The target is a TfoX N-terminal domain-containing protein. Its binding site spans several strands and their flanking loops, with hydrophobic side chains in the middle and charged ones around the rim.

Target sequence: MRAAISKQTGLAEKEMFGGIAFLLGGNMAVGVHGEDLIVRVPPADTEALLREPGARPFTLSGRPMSAGWLLVAPPGYATEAGLRVWVARGVAFASSLPKKTPKRKR

The starting design is a helical minibinder of 90 residues: GPEERELAYVQRTLFEIGIVLKDMALGLEFVFEVLYELAKNATSKESLEEIIEMVEELEDDPELLEKIFKEHPSLKKSFEEIKEELKKKQ

Predicted starting complex, target first:
């Protein structure tokens, strides 16, 4: 999954807590943790996108969180085309966000 | 084994915390509750190292911490309690 997203987007990558964040201008567009794809989407689109195969609410320790983030399980990206569409959605939304200053590295 | 399952849970939960913090989303009080419980309950060295890394990332972003504590003053004490729990286990 990481290699395919890197090839499709060419985004900066940050490893964090066993996962990968793909960043556009300092904003996370998509992430990967285990078999799950995390996708940043317009908050207004979240309800409709939850109807897509494999789409689930983003949660923190099992508690559903606010709109604008989705978790996509393997059925939602089972095909290369499905993966590309989800990644494109995250990139498109992140491109609409103000750029962030990169964090100081340790 | 039990240590690998603990580490997987800790890593996933810290990843989720990182996302909530990046967006400054609802539930900052819940974020600190979860972080405290991770610190209190951790038993493996690897889990503790991951939790310590999150605390260090927060301390390396003082603008974020100042903003959080301005909006939620009680969380300043919560953050100190998290650090104290980690010290007990180091």
């Amino acid at each position: 999954m990481r290699a395919a997203i890197s090839k499709q987007t060419g985004l900066a990558e940050k490893e964090m807590f066993g996962g990968i964040a793909f960043l556009l201008g300092g904003n996370m567009a998509v992430g990967v943790h285990g078999e799950d794809l995390i996708v940043r989407v317009p908050p207004a689109d979240t309800e409709a996108l939850l109807r897509e195969p494999g789409a689930r609410p983003f949660t923190l320790s099992g508690r559903p969180m606010s709109a604008g983030w989705l978790l996509v399980a393997p059925p939602g990206y089972a095909t290369e085309a499905g993966l590309r569409v989800w990644v494109a959605r995250g990139v498109a939304f992140a491109s609409s966000l103000p750029k962030k200053t990169p964090k100081r590295k340790r | 084994g039990p240590e690998e399952r603990e580490l997987a849970y800790v890593q996933r939960t810290l990843f989720e915390i990182g996302i909530v913090l990046k967006d400054m989303a609802l539930g900052l009080e819940f974020v600190f509750e979860v972080l405290y419980e991770l610190a209190k309950n951790a038993t493996s060295k690897e889990s503790l190292e991951e939790i310590i890394e999150m605390v260090e990332e927060l301390e390396d972003d003082p603008e974020l911490l100042e903003k959080i504590f301005k909006e939620h003053p009680s969380l300043k004490k919560s953050f100190e309690e998290i650090k104290e729990e980690l010290k007990k286990k180091q």

All structures and outcomes here come from computation, and none from experiment. The binder lays its first helix across the site, while its second meets target Leu60, Ser61 and Arg63 and its third meets target Phe17. Mutations are always in the binder, and each candidate is compared with its parent, the best design so far.

What do Gly18 to Tyr and Lys22 to Leu do to binding, given that on the first helix Gly18 only grazes target Met16, and Lys22 target Leu23 and Lys100?

They strengthen predicted binding, and this candidate becomes the parent. Tyr18 lies against target Lys14, Met16 and Phe17, the Leu22 backbone hydrogen-bonds to target Lys100, and binder Glu57 gains a salt bridge to target Lys14. Replacing glycine plausibly fills a gap and steadies the helix, though neither mutation is tested alone.

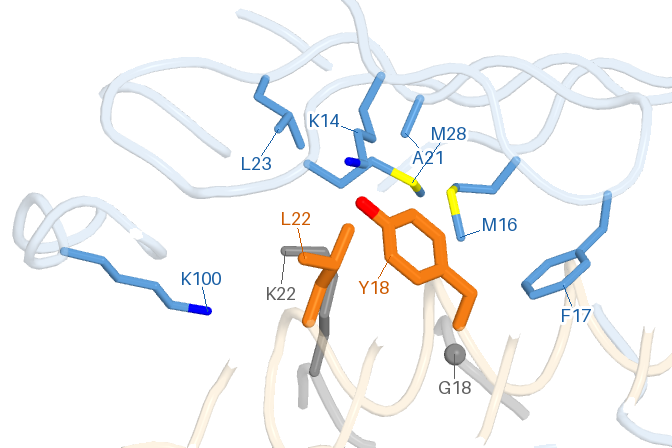
Gly18 to Tyr and Lys22 to Leu, with old side chains gray, new ones orange, and target residues including Met16, Phe17 and Lys100 blue. Dashes in these pictures mark polar contacts in a single prediction; the text follows the consensus of the predictions, so the two can differ.

Do Arg12 to Val and Tyr18 to Ile help, hurt or make no difference? On the first helix, Arg12 rests on target His33 and pairs with Asp36, while Tyr18 covers target Lys14, Met16 and Phe17.

They hurt predicted binding badly. The candidate cannot be placed reliably on the target. Losing the salt bridge is one possible cause, and both new side chains are beta-branched, which helices tend to dislike.

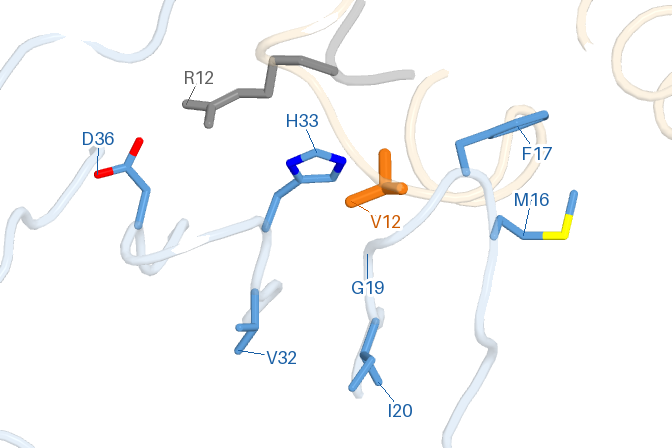
Arg12 to Val, overlaid on the parent's pose beside target His33 and Asp36.

Do Leu14 to Val, Glu16 to Asp and Leu26 to Lys cost any binding? Leu14 touches target Phe17, Glu16 lies on target Phe58 and Leu60 and hydrogen-bonds to the Ser61 backbone, and loop residue Leu26 brushes target Met65 and Ser66.

Yes, the predicted loss is large, and no dependable bound structure emerges. The shorter side chains at 14 and 16 may miss their partners and weaken the first helix, but the mutations cannot be judged separately.

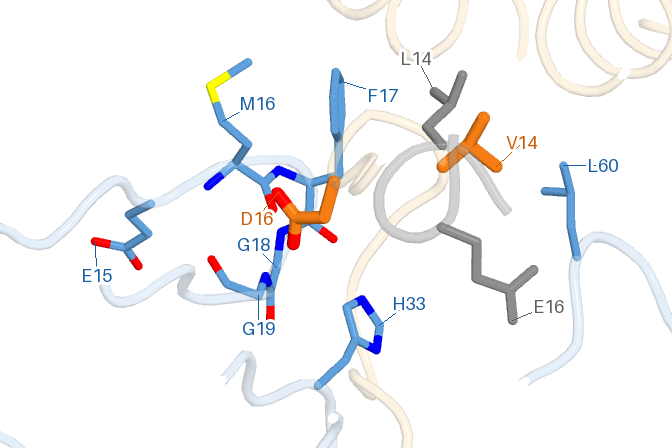
Leu14 to Val and Glu16 to Asp, overlaid on the parent's pose near target Phe17 and Leu60.

If built, would a candidate with Ile19 to Tyr, Phe30 to Asp and Glu50 to Leu beat the parent? Ile19 sits among target Met28, Ile38, Phe58 and Trp69, second-helix Phe30 covers target Leu60 and Arg63, and third-helix Glu50 skims target Phe17.

Probably not; it is predicted to fall short. Tyr19 loses target Phe58, Asp30 gives up target Leu60 while forming a salt bridge to Arg63, and Leu50 stays peripheral. The new charge pairing may not repay a poorer hydrophobic fit.

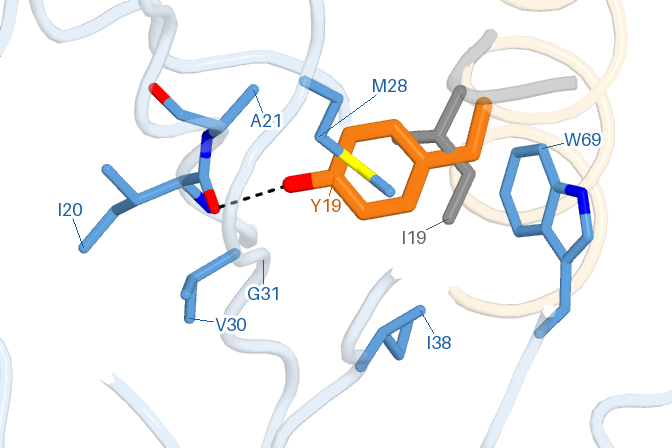
Ile19 to Tyr among target Met28, Ile38 and Trp69.

Would Val20 to Ile, Val34 to Leu and Pro62 to Glu tighten the binder's grip? Val20 touches target Phe58 and Met65, Val34 touches target Ser61, and fourth-helix Pro62 has no lasting target contact.

No, predicted binding stays roughly where it was. Ile20 and Leu34 both reach target Leu60, and Glu62 remains unengaged. Other binder residues already cover that leucine, so more bulk there may add little.

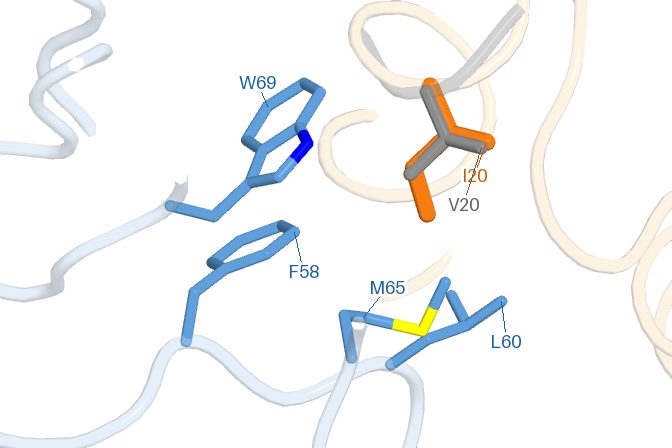
Val20 to Ile beside target Phe58, Leu60 and Met65.

What does Tyr18 to Thr alone do, removing the ring that lies against target Lys14, Met16 and Phe17?

Nothing notable; computed binding holds steady and the parent stays. Thr18 keeps only target Met16, and binder Glu57 loses its salt bridge. New packing elsewhere on target Met16 and Leu60 may compensate, and the ring appears dispensable.

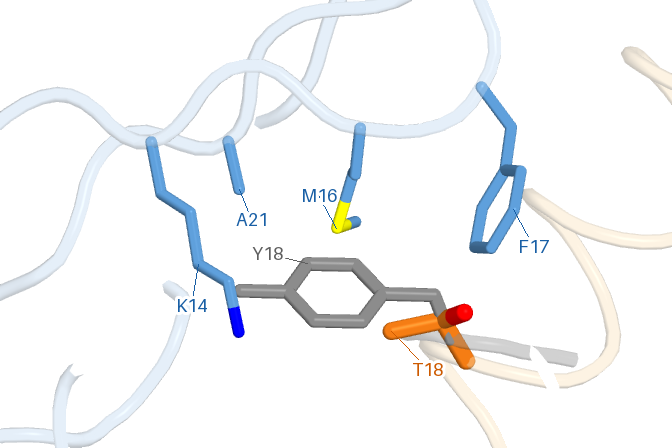
Tyr18 to Thr beside target Lys14, Met16 and Phe17.

Are Arg12 to Gln, Phe15 to Tyr and Asp61 to Glu helpful, harmful or neutral? Arg12 engages target His33 and Asp36, Phe15 nestles against target Gly19, Ile20, Val32 and His33, and loop residue Asp61 touches target Lys103.

Harmful, by prediction. Gln12 hydrogen-bonds to target His33 but lacks the salt bridge, and Glu61 leaves target Lys103. Tyr15 hydrogen-bonds to the backbone of target Ile20 and Val32. The new bonds may not offset the lost charge pair and the cost of taking a hydroxyl out of water.

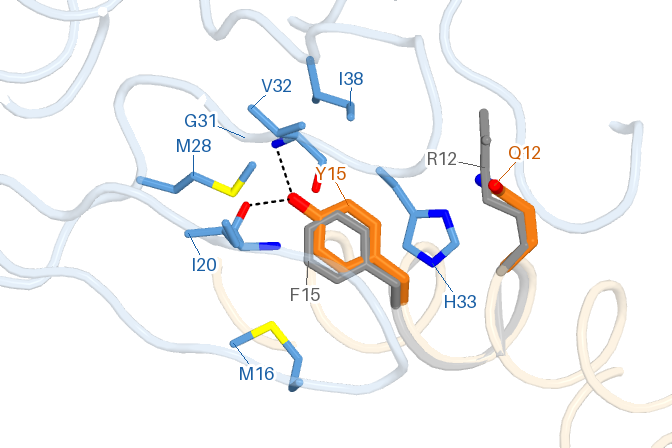
Arg12 to Gln and Phe15 to Tyr near target Ile20, Val32 and His33.

Does Leu26 to Glu cost anything, at a loop position that only brushes target Met65 and Ser66?

No, it gains predicted binding and is carried forward. Glu26 itself just grazes target Met65, while binder Arg12 adds a hydrogen bond to the backbone of target His33. The local contacts do not explain the gain, though a charged side chain may suit this edge better than leucine.

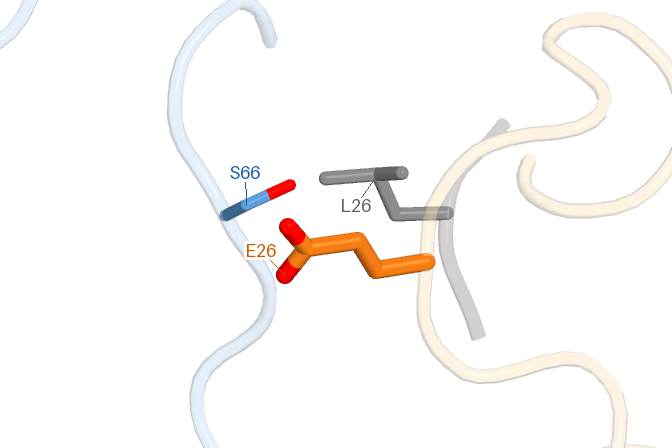
Leu26 to Glu beside target Ser66.

Would a candidate with Tyr18 to Arg, Leu22 to Lys and Val31 to Ala outdo this parent? Here Tyr18 rests on target Met16, Leu22 touches target Met28 and bonds through its backbone to target Lys100, and Val31 skims target Leu60.

Most likely, yes: it is predicted to bind better and becomes the parent. Arg18 lies along target Met16 and Phe17, Lys22 keeps the backbone bond, and Ala31 stays marginal. Binder Asp23 trades its hydrogen bond to target Trp69 for bonds to target Met28 and Arg40. The helix may sit more favorably, but no single mutation can take the credit.

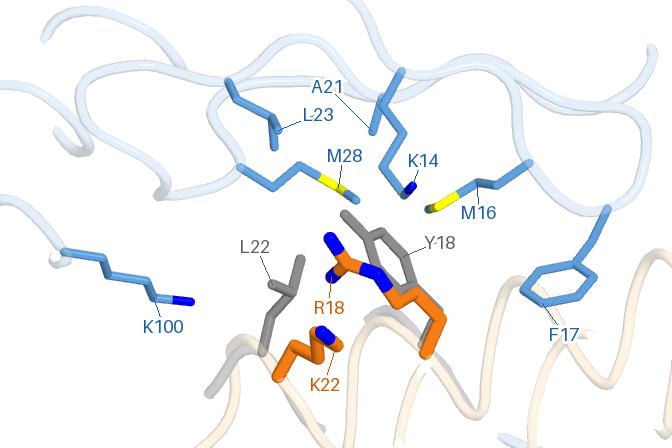
Tyr18 to Arg and Leu22 to Lys near target Met16, Phe17, Met28 and Lys100.

Would Glu16 to Ile strengthen the grip, where the glutamate lies on target Phe58 and Leu60 and hydrogen-bonds to the Ser61 backbone?

No, modelled binding hardly moves. Ile16 keeps the packing without the hydrogen bond, suggesting that a hydrophobic side chain can serve equally well here.

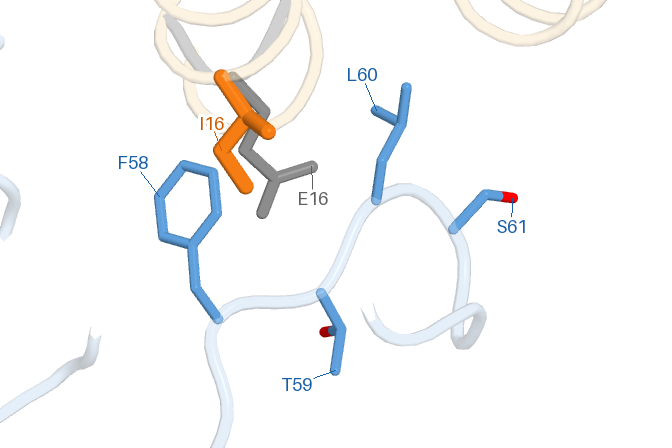
Glu16 to Ile beside target Phe58, Leu60 and Ser61.

What happens with Arg12 to Tyr, Ile17 to Leu and Met24 to Ile? Arg12 holds target His33 and Asp36, Ile17 touches target Leu60, and loop residue Met24 fits among target Phe58, Met65 and Trp69.

Predicted binding weakens sharply, leaving the bound arrangement uncertain. Tyrosine cannot replace the salt bridge, and branched isoleucine may fit poorly where flexible methionine lay. Every candidate lacking Arg12 has fared worse, though always with other mutations present.

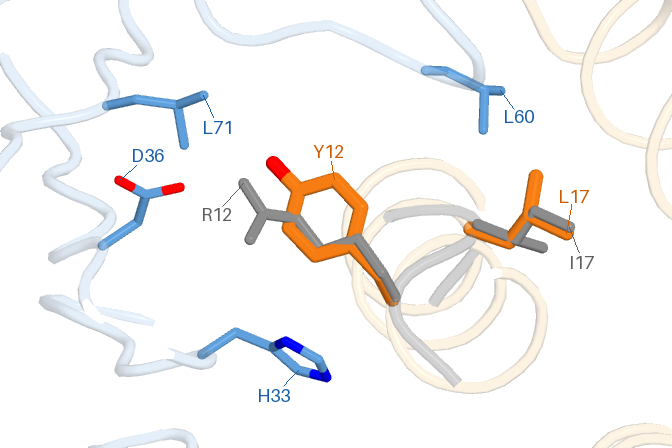
Arg12 to Tyr and Ile17 to Leu, overlaid on the parent's pose near target His33, Asp36 and Leu60.

How do Glu26 to Ala, Phe30 to Trp and Glu57 to Lys rate? In this parent Glu26 hydrogen-bonds to target Ser66, Phe30 covers target Leu60 and Arg63, and third-helix Glu57 pairs with target Lys14.

Neutral, in the prediction. Trp30 keeps the packing, adds target Met65 and hydrogen-bonds to the backbone of target Leu60, while both glutamates' polar links vanish. Gains and losses may cancel.

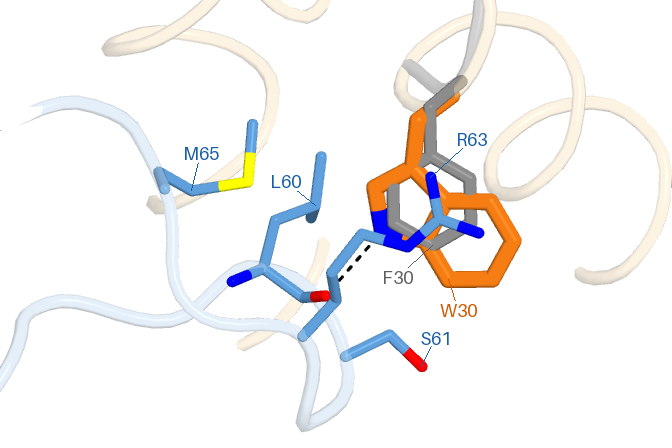
Phe30 to Trp beside target Leu60, Arg63 and Met65.

Is there a cost to Glu57 to Arg and Asp61 to Gly, where the two acids form salt bridges with target Lys14 and Lys103, respectively?

Yes, a large loss of binding is predicted, with no trustworthy placement of the binder. Arginine may repel the target's lysines, while glycine removes a negative charge and could loosen its loop.

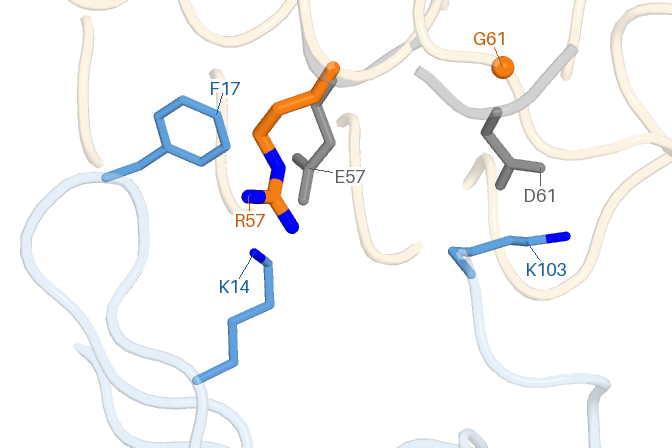
Glu57 to Arg and Asp61 to Gly, overlaid on the parent's pose near target Lys14 and Lys103.

If built, would a candidate with Lys22 to Asp, Asp23 to Glu and Met24 to Phe beat the parent? The Lys22 backbone bonds to target Lys100, Asp23 pairs with target Arg40 and Lys100, and Met24 contacts target Phe58, Met65 and Trp69.

Probably not; they are predicted to be even. Asp22 adds a salt bridge to target Lys14, Glu23 preserves the existing charge pairs, and Phe24 occupies methionine's patch and reaches target Ser66. Conserving the chemistry at 23 and 24 may explain the tolerance.

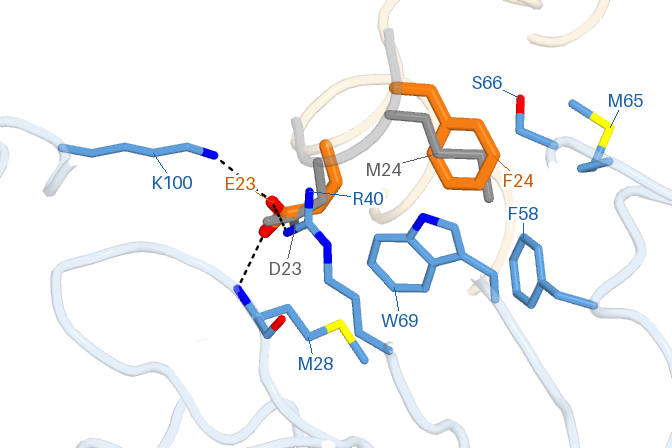
Asp23 to Glu and Met24 to Phe near target Arg40, Phe58, Trp69 and Lys100.

Would Glu49 to Lys, at a third-helix position with no persistent target contact, improve the grip?

No, expected binding is about the same. Lys49 also finds no partner, which is probably why reversing the charge matters little.

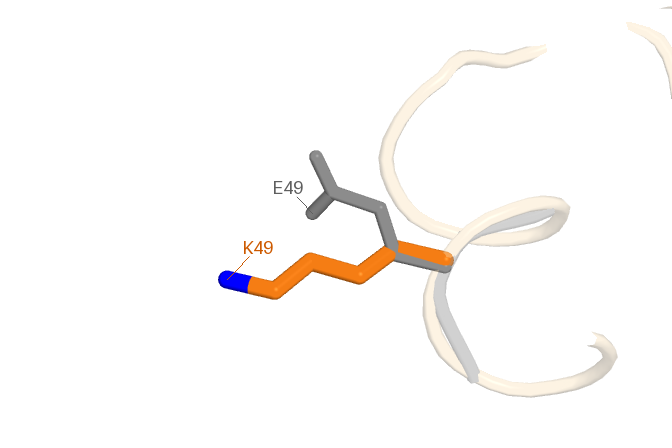
Glu49 to Lys, with no target residue close enough to draw.

What do Arg18 to Trp and Glu50 to Val do, with Arg18 lying on target Met16 and Phe17 and Glu50 just reaching that same phenylalanine?

Nothing notable; predicted binding holds. Trp18 spreads further, onto target Lys14 and Ala21, while Val50 stays at the fringe. As threonine suggested earlier, the area covered by position 18 seems a poor guide to the outcome.

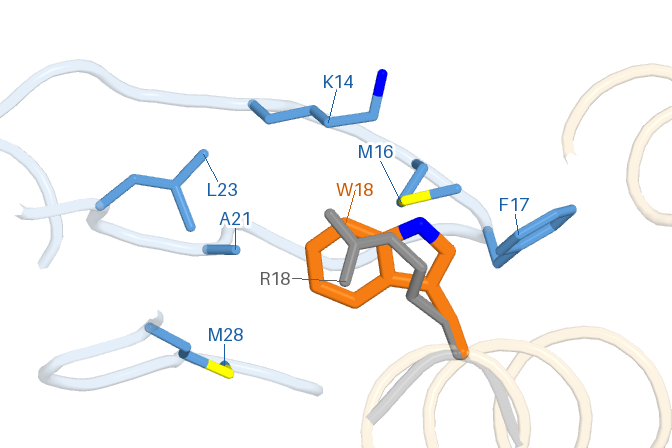
Arg18 to Trp beside target Lys14, Met16, Phe17 and Ala21.

Does Gly27 to Phe help, hurt or change nothing, where the glycine grazes target Met65 from the loop between the first two helices?

It hurts predicted binding severely, and no convincing complex is obtained. The turn may need backbone angles that favor glycine, or it may have no room for a ring.

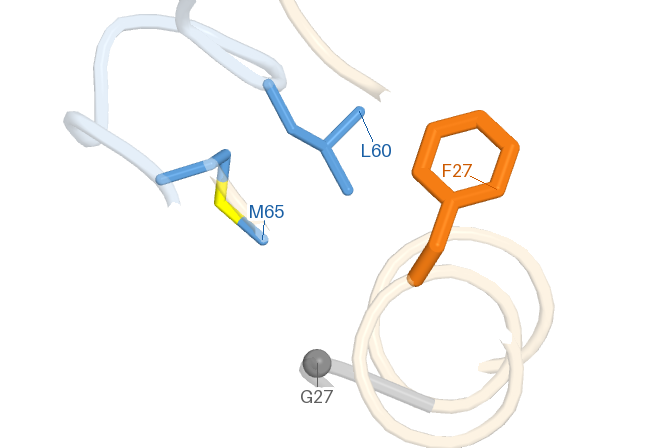
Gly27 to Phe, overlaid on the parent's pose near target Leu60 and Met65.

Do Lys22 to Glu, Val34 to Ile and Asp61 to Asn cost anything? The Lys22 backbone bonds to target Lys100, Val34 touches target Leu60 and Ser61, and Asp61 pairs with target Lys103.

No cost is predicted; binding holds level. Glu22 forms salt bridges with target Arg40 and Lys100 and contacts Met28 and Trp69. However, Ile34 loses target Leu60, Asn61 loses target Lys103, and binder Asp23 rearranges its hydrogen bonds. The neighboring acids may be competing for the same partners.

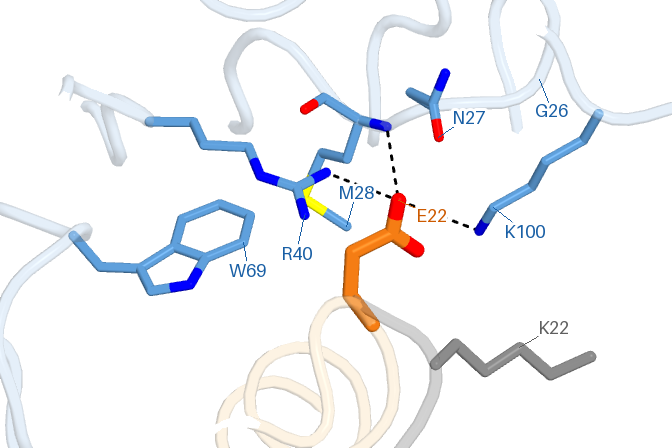
Lys22 to Glu near target Met28, Arg40, Trp69 and Lys100.

The best design overall is the candidate that introduces Arg18, Lys22 and Ala31. It differs from the start by Gly18 to Arg, Leu26 to Glu and Val31 to Ala, since position 22 returns to lysine. It is predicted to bind far better than the start, with a confidently modelled interface.

Final sequence: GPEERELAYVQRTLFEIRIVLKDMAEGLEFAFEVLYELAKNATSKESLEEIIEMVEELEDDPELLEKIFKEHPSLKKSFEEIKEELKKKQ

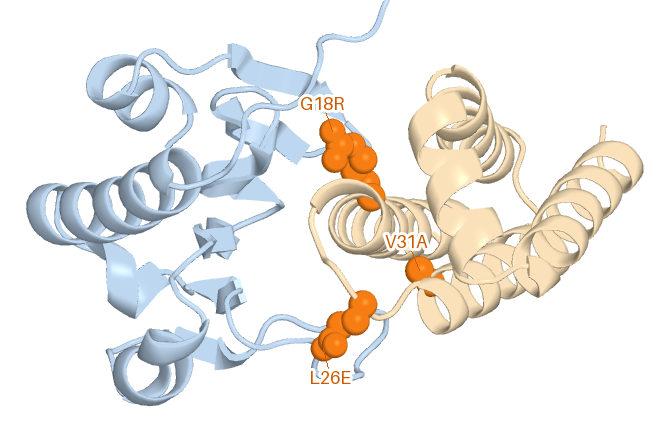
The whole final complex, with the target pale blue, the binder pale orange, and side chains that differ from the start as orange spheres.

What, then, does this target want from a binder?

The predictions favor a helix with a hydrophobic center: Phe15 against target Met16, Ile20 and Ile38, and Ile19 against target Met28, Phe58 and Trp69. Binder Val20, Met24 and Phe30 extend that surface over the target loop bearing Leu60 and Met65, where isoleucine, phenylalanine and tryptophan, respectively, appear acceptable without a net gain.

Around this center they favor complementary charges: arginine at 12 for target Asp36, an acid at 23 for target Arg40 and Lys100, and acids at 57 and 61 for target Lys14 and Lys103. Candidates lacking either of those last acids hold level, while the one lacking both falls far behind. Binder position 18 accepts varied side chains, 16 accepts isoleucine as well as glutamate, and 26 does better with glutamate than leucine.

The clearest thing to avoid is a bulky replacement for binder Gly27. With less certainty, because the mutations come in groups, the predictions also discourage replacing Arg12, shortening residues 14 and 16, and putting polar groups at 15, 19 or 30.